Engineer: The target is an HPt domain-containing protein from Marinomonas: MFEVKVFDNTDYESRLACNHDLMVLVAGEFIKEASGLLETLKAYMTNQDWQNVALVVHRLKGAGLEVSGHRFCRLIDEVEVLVERHKIDALPKHLTVLLDEFETLVLALNQEILR

The starting nanobody, numbered sequentially along its chain: EVQLVESGGGLVQPGGSLRLSCAASGRTFSLYSMAWFRQAPGQEREFVAGIGPSGRLTLYADSVRGRFTNSRDNSKNTLYLQMNSLRAEDTAVYYCAASSLLGAITKPSEFNYAYWGQGTLVTVSS

In silico complex, binder last:
């Protein structure tokens, strides 16, 4: 089984034409946007607002792709499937894992891009 | 509101081991990032170890890396710190702390943690 990278720096550099200032800007905007979306996701899950959970999860996917956070995006794919199939009982555990993965991605971005 | 209670402190010889526990009361323990801090007499409170909501992400201060293991059991609302190869400089009051803020464990500042236990004393002495 292949190990999925937390953050694909090569893909990120390629897509942003090796523009380090832009890479810093996009990483910073990701951290701000994804943090807010995750807080919103927690609220929608608490209120059982599954339509808005699906919308927020879709937005999180787009944000994660912008920073080449492939492992984060794979976990988001799992959450999307659970929402589509109404597997509500499994969502809380997947949320805890997604929160940990977000912090892992932020750490990688801070170490490789924002430092 | 979350209440945290540490236990497991005591007197131990250098080279010994001790396991601290932090029992949490509250419905959302699994959504909190958790950390251990410690404070020796006359010193500032310092970060020891952090752990994310699922327990998959753990971070350690350099002074304890390789000797301490932070873990959590969300089914029991409990945080653990296994301390091995204890040294005199590990003597301190150890505090359990919780934060709902994203980024709390990757930027370990006591000011990012809203909830604190009362502390448990660990004394490492011959």
């Amino acid at each position: 089984m292949f190990e999925v990278k937390v953050f694909d720096n090569t893909d990120y550099e390629s897509r942003l034409a090796c523009n380090h200032d832009l890479m810093v800007l996009v990483a910073g905007e990701f951290i701000k946007e994804a943090s807010g979306l995750l807080e919103t996701l927690k609220a929608y899950m608490t209120n059982q607002d599954w339509q808005n959970v699906a919308l927020v999860v879709h937005r999180l996917k787009g944000a994660g792709l912008e920073v080449s956070g492939h492992r984060f995006c794979r976990l988001i794919d799992e959450v999307e499937v659970l929402v589509e199939r109404h597997k509500i009982d499994a969502l809380p555990k997947h949320l805890t894992v997604l929160l940990d993965e977000f912090e892992t991605l932020v750490l990688a971005l801070n170490q490789e891009i924002l430092r | 509101e979350v209440q945290l209670v540490e236990s497991g402190g005591g007197l131990v010889q250098p080279g010994g081991s001790l396991r601290l526990s932090c029992a949490a009361s509250g419905r959302t323990f699994s959504l909190y990032s958790m950390a251990w801090f410690r404070q020796a007499p006359g010193q500032e409170r310092e970060f020891v170890a952090g752990i994310g909501p699922s327990g998959r992400l753990t971070l350690y201060a350099d002074s304890v890396r390789g000797r301490f293991t932070n873990s959590r059991d969300n089914s029991k609302n409990t945080l653990y710190l296994q301390m091995n190869s204890l040294r005199a400089e590990d003597t301190a009051v150890y505090y359990c702390a919780a934060s709902s803020l994203l980024g709390a464990i990757t930027k370990p500042s006591e000011f990012n943690y809203a909830y604190w236990g009362q502390g448990t004393l660990v004394t490492v002495s011959s």

Analyst: All structures and binding outcomes here are computed predictions, not measurements.

Engineer: Do Leu31→Thr and Gly52→Ser leave the binder's affinity intact?

Analyst: No, predicted affinity drops sharply, so the starting design stays. In CDR1, Leu31 rests against target Leu95, while Gly52 in CDR2 grazes target Asp100. The candidate cannot be placed reliably. Threonine may offer too little hydrophobic surface, or serine may need room that glycine does not.

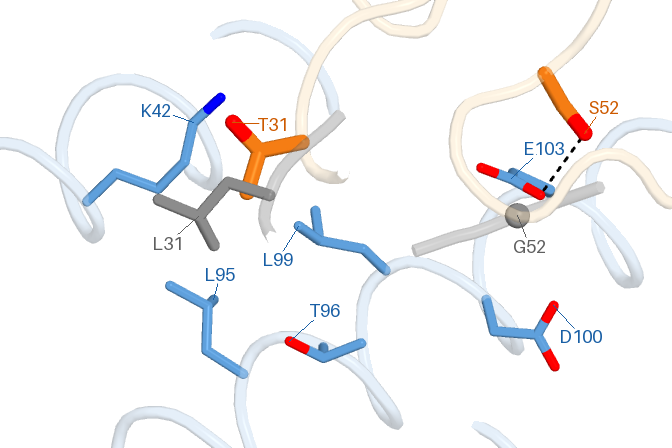
Leu31→Thr and Gly52→Ser, with old side chains gray, new ones orange, and target residues including Leu95 and Asp100 blue. In every panel, a dashed line is a polar contact in that particular model; the text counts only contacts that most of the models share.

Engineer: Can I order Leu31→Trp, Leu57→Ile, Ser99→Thr and Ser100→Phe without losing binding?

Analyst: Yes, binding is predicted to improve, and all four carry forward. The binder shifts, and where leucine met only target Leu95, Trp31 covers Lys42, Met45, Pro92, Leu95 and Leu99. It also hydrogen-bonds to target Lys42, Thr96 and the Pro92 backbone. A broad ring plausibly suits this largely hydrophobic patch.

Position 57 trades target Asp100 for Val106 and Leu107, keeping Glu103. Phe100 in CDR3 packs against target Lys42, which serine only grazed, and makes a backbone hydrogen bond with it. Position 99 has no stable contact either way. No single mutation can take the credit.

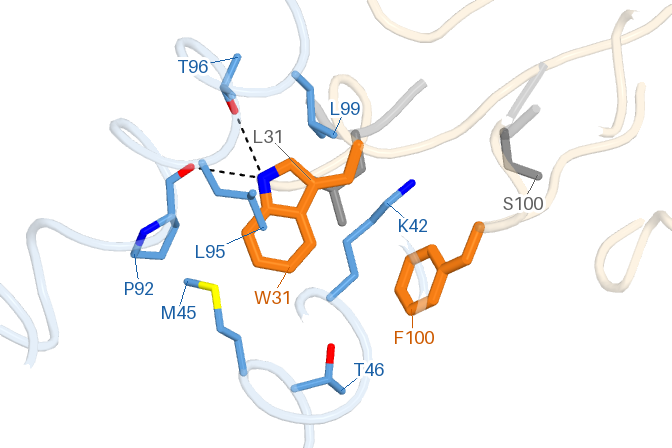
Leu31→Trp and Ser100→Phe beside target Lys42, Met45, Pro92, Leu95 and Leu99.

Engineer: Compared with the best design so far, do Leu101→Ala and Gly103→Leu improve binding?

Analyst: Yes, predicted binding improves, and both are kept. Ala101 gives up most of leucine's contact with target Glu39, and binder Leu102 loses its backbone hydrogen bond there. But Leu103 reaches target Lys32 and Ser35, where glycine merely brushed Glu39. That added packing may outweigh the losses.

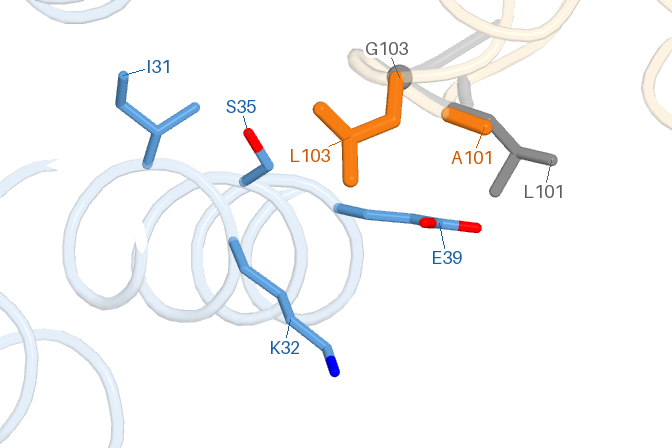
Gly103→Leu and Leu101→Ala near target Lys32, Ser35 and Glu39.

Engineer: Tell me plainly whether Arg56→Lys with Asn112→Gly helps or harms.

Analyst: It harms predicted binding badly, and the pair is dropped. Arg56 forms a salt bridge with target Asp100 and hydrogen bonds with Glu103 and Thr104; binder Asn112 has no lasting contact. No dependable pose emerges. Lysine keeps the charge and glycine might loosen CDR3, but this candidate cannot separate their effects.

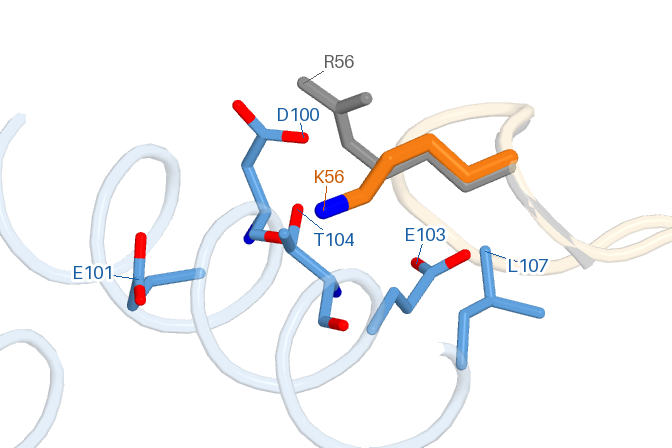
Arg56→Lys laid onto the earlier pose, near target Asp100, Glu103 and Thr104.

Engineer: Does affinity survive Phe100→Glu and Leu103→Ser?

Analyst: No, modelled affinity falls steeply, so neither stays. Glu100 keeps the backbone bond to target Lys42 but loses the ring's packing and sits near target Glu39, where like charges probably repel. Ser103 exchanges packing against target Lys32 and Ser35 for a backbone bond to Glu103. The binder shifts, and its Trp31 loses two hydrogen bonds.

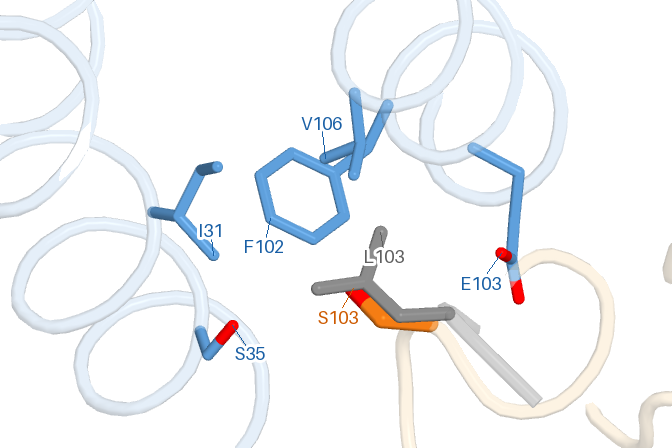
Leu103→Ser near target Ser35 and Glu103, with the old binder laid onto the new pose.

Engineer: Can I safely order Ser30→Asp, Trp31→Ile, Ser54→Met and Gly55→Leu?

Analyst: No, binding is expected to drop greatly, and the set is discarded. Ser30 hydrogen-bonds to target Thr96, and Ser54 to target Asp100 and Glu103, while binder Gly55 hardly makes contact. The candidate has no trustworthy pose, but methionine lacks serine's hydroxyl, and isoleucine probably cannot cover tryptophan's patch.

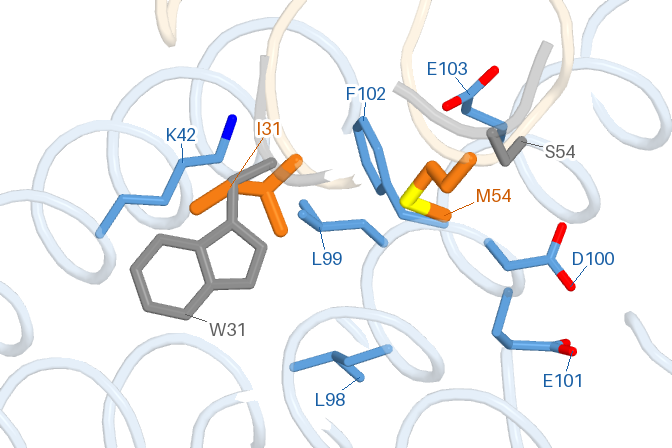
Trp31→Ile and Ser54→Met laid onto the earlier pose, near target Lys42, Leu99, Asp100 and Glu103.

Engineer: Does the candidate with Ser54→Trp and Gly55→Ser beat the best design so far?

Analyst: No, predicted binding declines severely, and both are left behind. Its placement is too uncertain to read contacts. Small, polar Ser54 fits against target Asp100 and Glu103, where tryptophan may be too bulky. Replacing Gly55 could also strain the CDR2 loop.

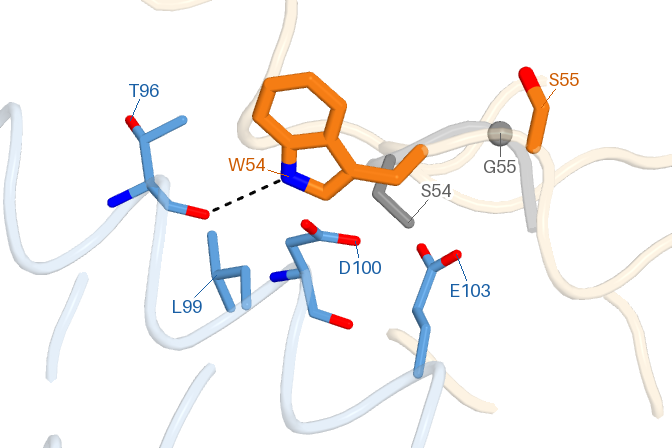
Ser54→Trp and Gly55→Ser beside target Asp100 and Glu103.

Engineer: Do Ile105→Asp and Glu110→Pro help or harm?

Analyst: They help predicted binding, and both carry forward. Ile105 has no stable contact, whereas Asp105 lies against target Lys32, whose opposite charge may attract it. Position 110 still makes no lasting contact, though proline might stiffen CDR3. Binder Leu102 gains target Glu39 but loses Leu99, binder Ala104 gains target Val106, and other contacts fall away, so the cause is uncertain.

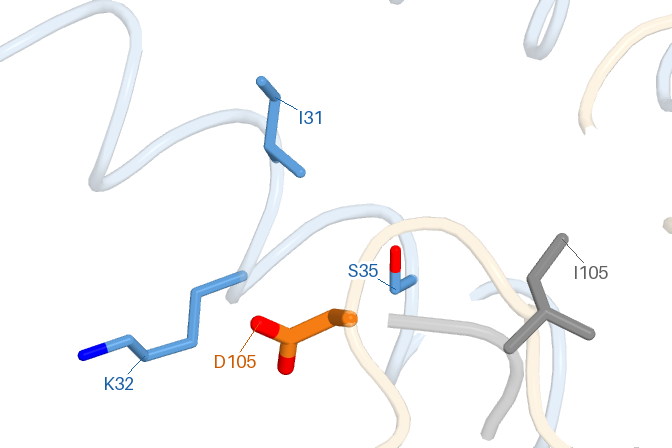
Ile105→Asp near target Lys32 and Ser35, with the old binder laid onto the new pose.

Engineer: Do Gly52→Ser and Arg56→Lys leave affinity intact?

Analyst: No, computed affinity drops heavily, and the pair is rejected. Ser52 gains a hydrogen bond to target Asp100, but the binder moves. Lys56 makes only a backbone bond to that aspartate, without arginine's salt bridge, and binder Ser54 loses its bonds to target Glu103. Both candidates carrying Ser52 fare poorly, which casts suspicion on it.

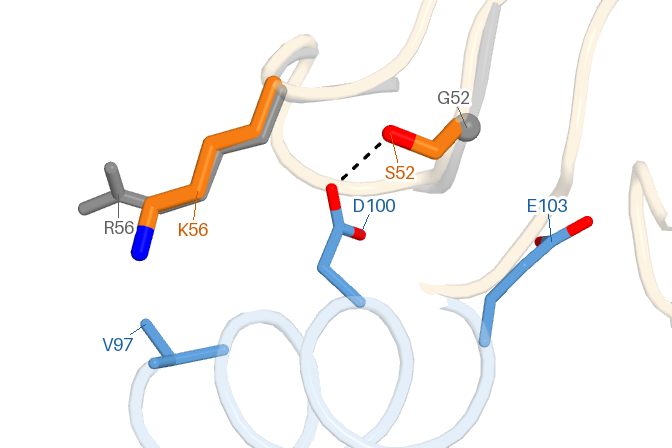
Arg56→Lys and Gly52→Ser near target Asp100 and Glu103, with the old binder laid onto the new pose.

Engineer: Can I order Gly55→Pro and Phe100→Val without worrying about binding?

Analyst: No, a large loss is predicted, so neither is kept. Phe100 lies against target Lys42 and Ala43, and binder Gly55 skims target Glu103. With no reliable pose, I can only infer that valine lacks the ring's reach or that proline distorts CDR2.

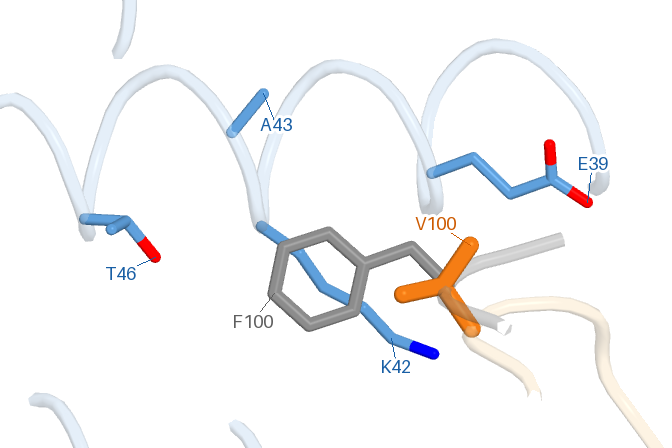
Phe100→Val beside target Glu39, Lys42, Ala43 and Thr46.

Engineer: Do Ser54→Ala, Phe100→Ser, Thr106→Lys and Ser109→Arg improve on the best design so far?

Analyst: No, modelled binding is far weaker, and all four are dropped. Ala54 still touches target Asp100, but has no hydroxyl and loses Glu103. Ser100 only grazes target Glu39 and Lys42. Binder positions 106 and 109 have no stable contact before or after. The pose changes and Arg56 loses its salt bridge, perhaps because the hydroxyl and ring helped hold the binder in place.

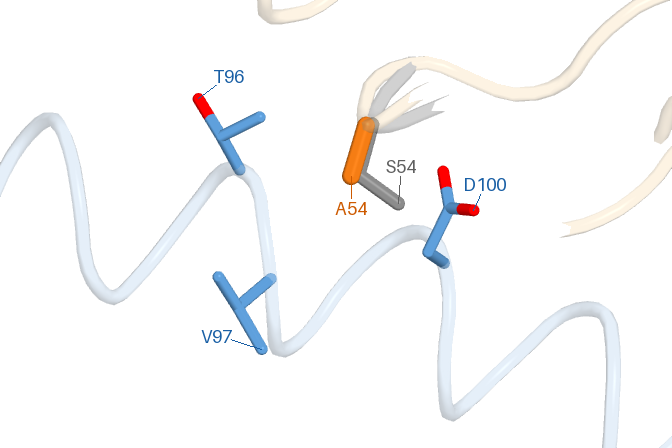
Ser54→Ala near target Thr96 and Asp100, with the old binder laid onto the new pose.

Engineer: Plainly, does Arg56→Lys with Thr106→Ser help or harm?

Analyst: It helps, by the prediction, and both are kept. Lys56 retains the salt bridge to target Asp100 and the bonds to Glu103 and Thr104, with less packing than arginine. Binder position 106 still has no lasting contact, and Ser54 loses its hydrogen bond to target Asp100. These contacts do not explain the gain. Lysine is tolerated here, so its earlier losses may owe more to Asn112→Gly and Gly52→Ser.

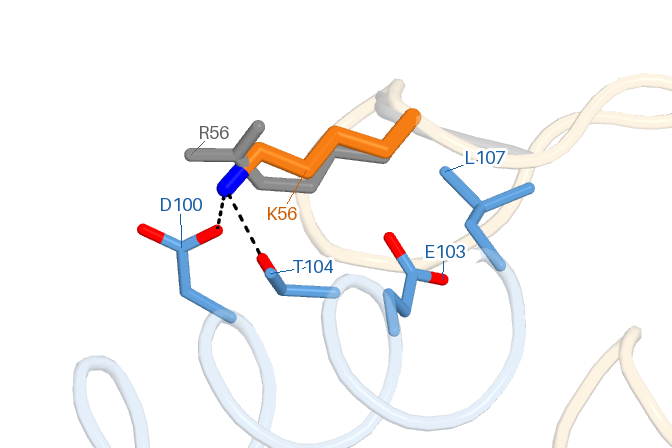
Arg56→Lys beside target Asp100, Glu103 and Thr104.

Engineer: Is affinity intact after Trp31→Asn and Ala104→Val?

Analyst: No, predicted affinity is much lower, and neither stays. Asn31 keeps only target Leu99 and the backbone bond to Lys42. Val104 adds target Ile31 and Phe102 to alanine's contact with Val106, but binder Leu102 and Asp105 lose packing. Removing tryptophan's broad surface seems the likelier cause.

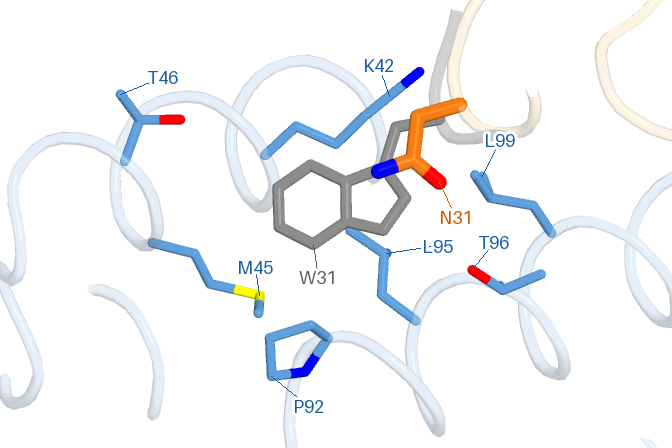
Trp31→Asn beside target Lys42, Met45, Pro92, Leu95 and Leu99.

Engineer: Can I order Pro53→Leu, Gly55→Gln, Lys56→Pro and Ile57→Pro without losing binding?

Analyst: No, expect a steep drop in predicted binding; none is kept. Pro53 contacts target Leu99, Lys56 pairs with target Asp100, and Ile57 covers target Glu103, Val106 and Leu107. No convincing pose remains. The prolines remove a charge and backbone hydrogen-bond donors, and may reshape CDR2.

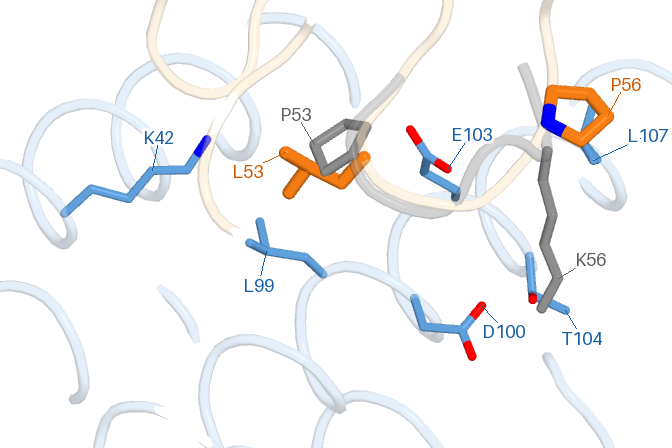
Lys56→Pro and Pro53→Leu laid onto the earlier pose, near target Leu99, Asp100 and Glu103.

Engineer: Against the best design so far, is binding better with Ser30→Leu and Ile57→Pro?

Analyst: No, computed binding declines sharply, and both are discarded. The new contacts cannot be read with confidence. Leucine lacks the hydroxyl that Ser30 offers target Thr96, and proline may disturb the packing against target Val106 and Leu107. Either could be responsible.

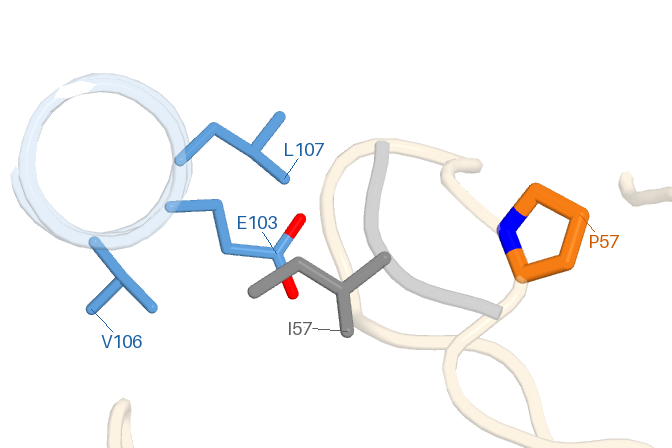
Ile57→Pro laid onto the earlier pose, beside target Glu103, Val106 and Leu107.

Engineer: Which design is best overall?

Analyst: The one carrying Leu31→Trp, Arg56→Lys, Leu57→Ile, Ser99→Thr, Ser100→Phe, Leu101→Ala, Gly103→Leu, Ile105→Asp, Thr106→Ser and Glu110→Pro. Its interface is confidently modelled, and it is predicted to bind far better than the start.

Its sequence: EVQLVESGGGLVQPGGSLRLSCAASGRTFSWYSMAWFRQAPGQEREFVAGIGPSGKITLYADSVRGRFTNSRDNSKNTLYLQMNSLRAEDTAVYYCAATFALLADSKPSPFNYAYWGQGTLVTVSS

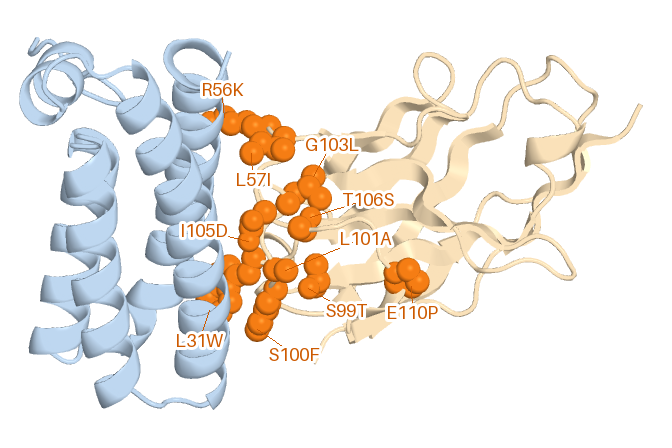
The final complex, with the target pale blue, the binder pale orange and side chains that differ from the start as orange spheres.

Engineer: What does this target want from a binder?

Analyst: The predictions favor a large aromatic at binder position 31, against target Met45, Pro92, Leu95 and Leu99, and another at 100, against target Lys42. Target Asp100 and Glu103 suit a small hydroxyl at binder position 54 and a positive charge at 56. Binder Ile57 supplies hydrophobic packing against target Val106 and Leu107, as binder Leu102 does against target Leu38 and Phe102. Binder Ser30 and Asp105 add polar partners for target Thr96 and Lys32, respectively.

The predictions disfavor shrinking either aromatic, placing an acid near target Glu39, replacing binder Ser54, Gly52 or Gly55, and putting proline at binder positions 55 to 57. Because every candidate combines mutations, these preferences remain inferences.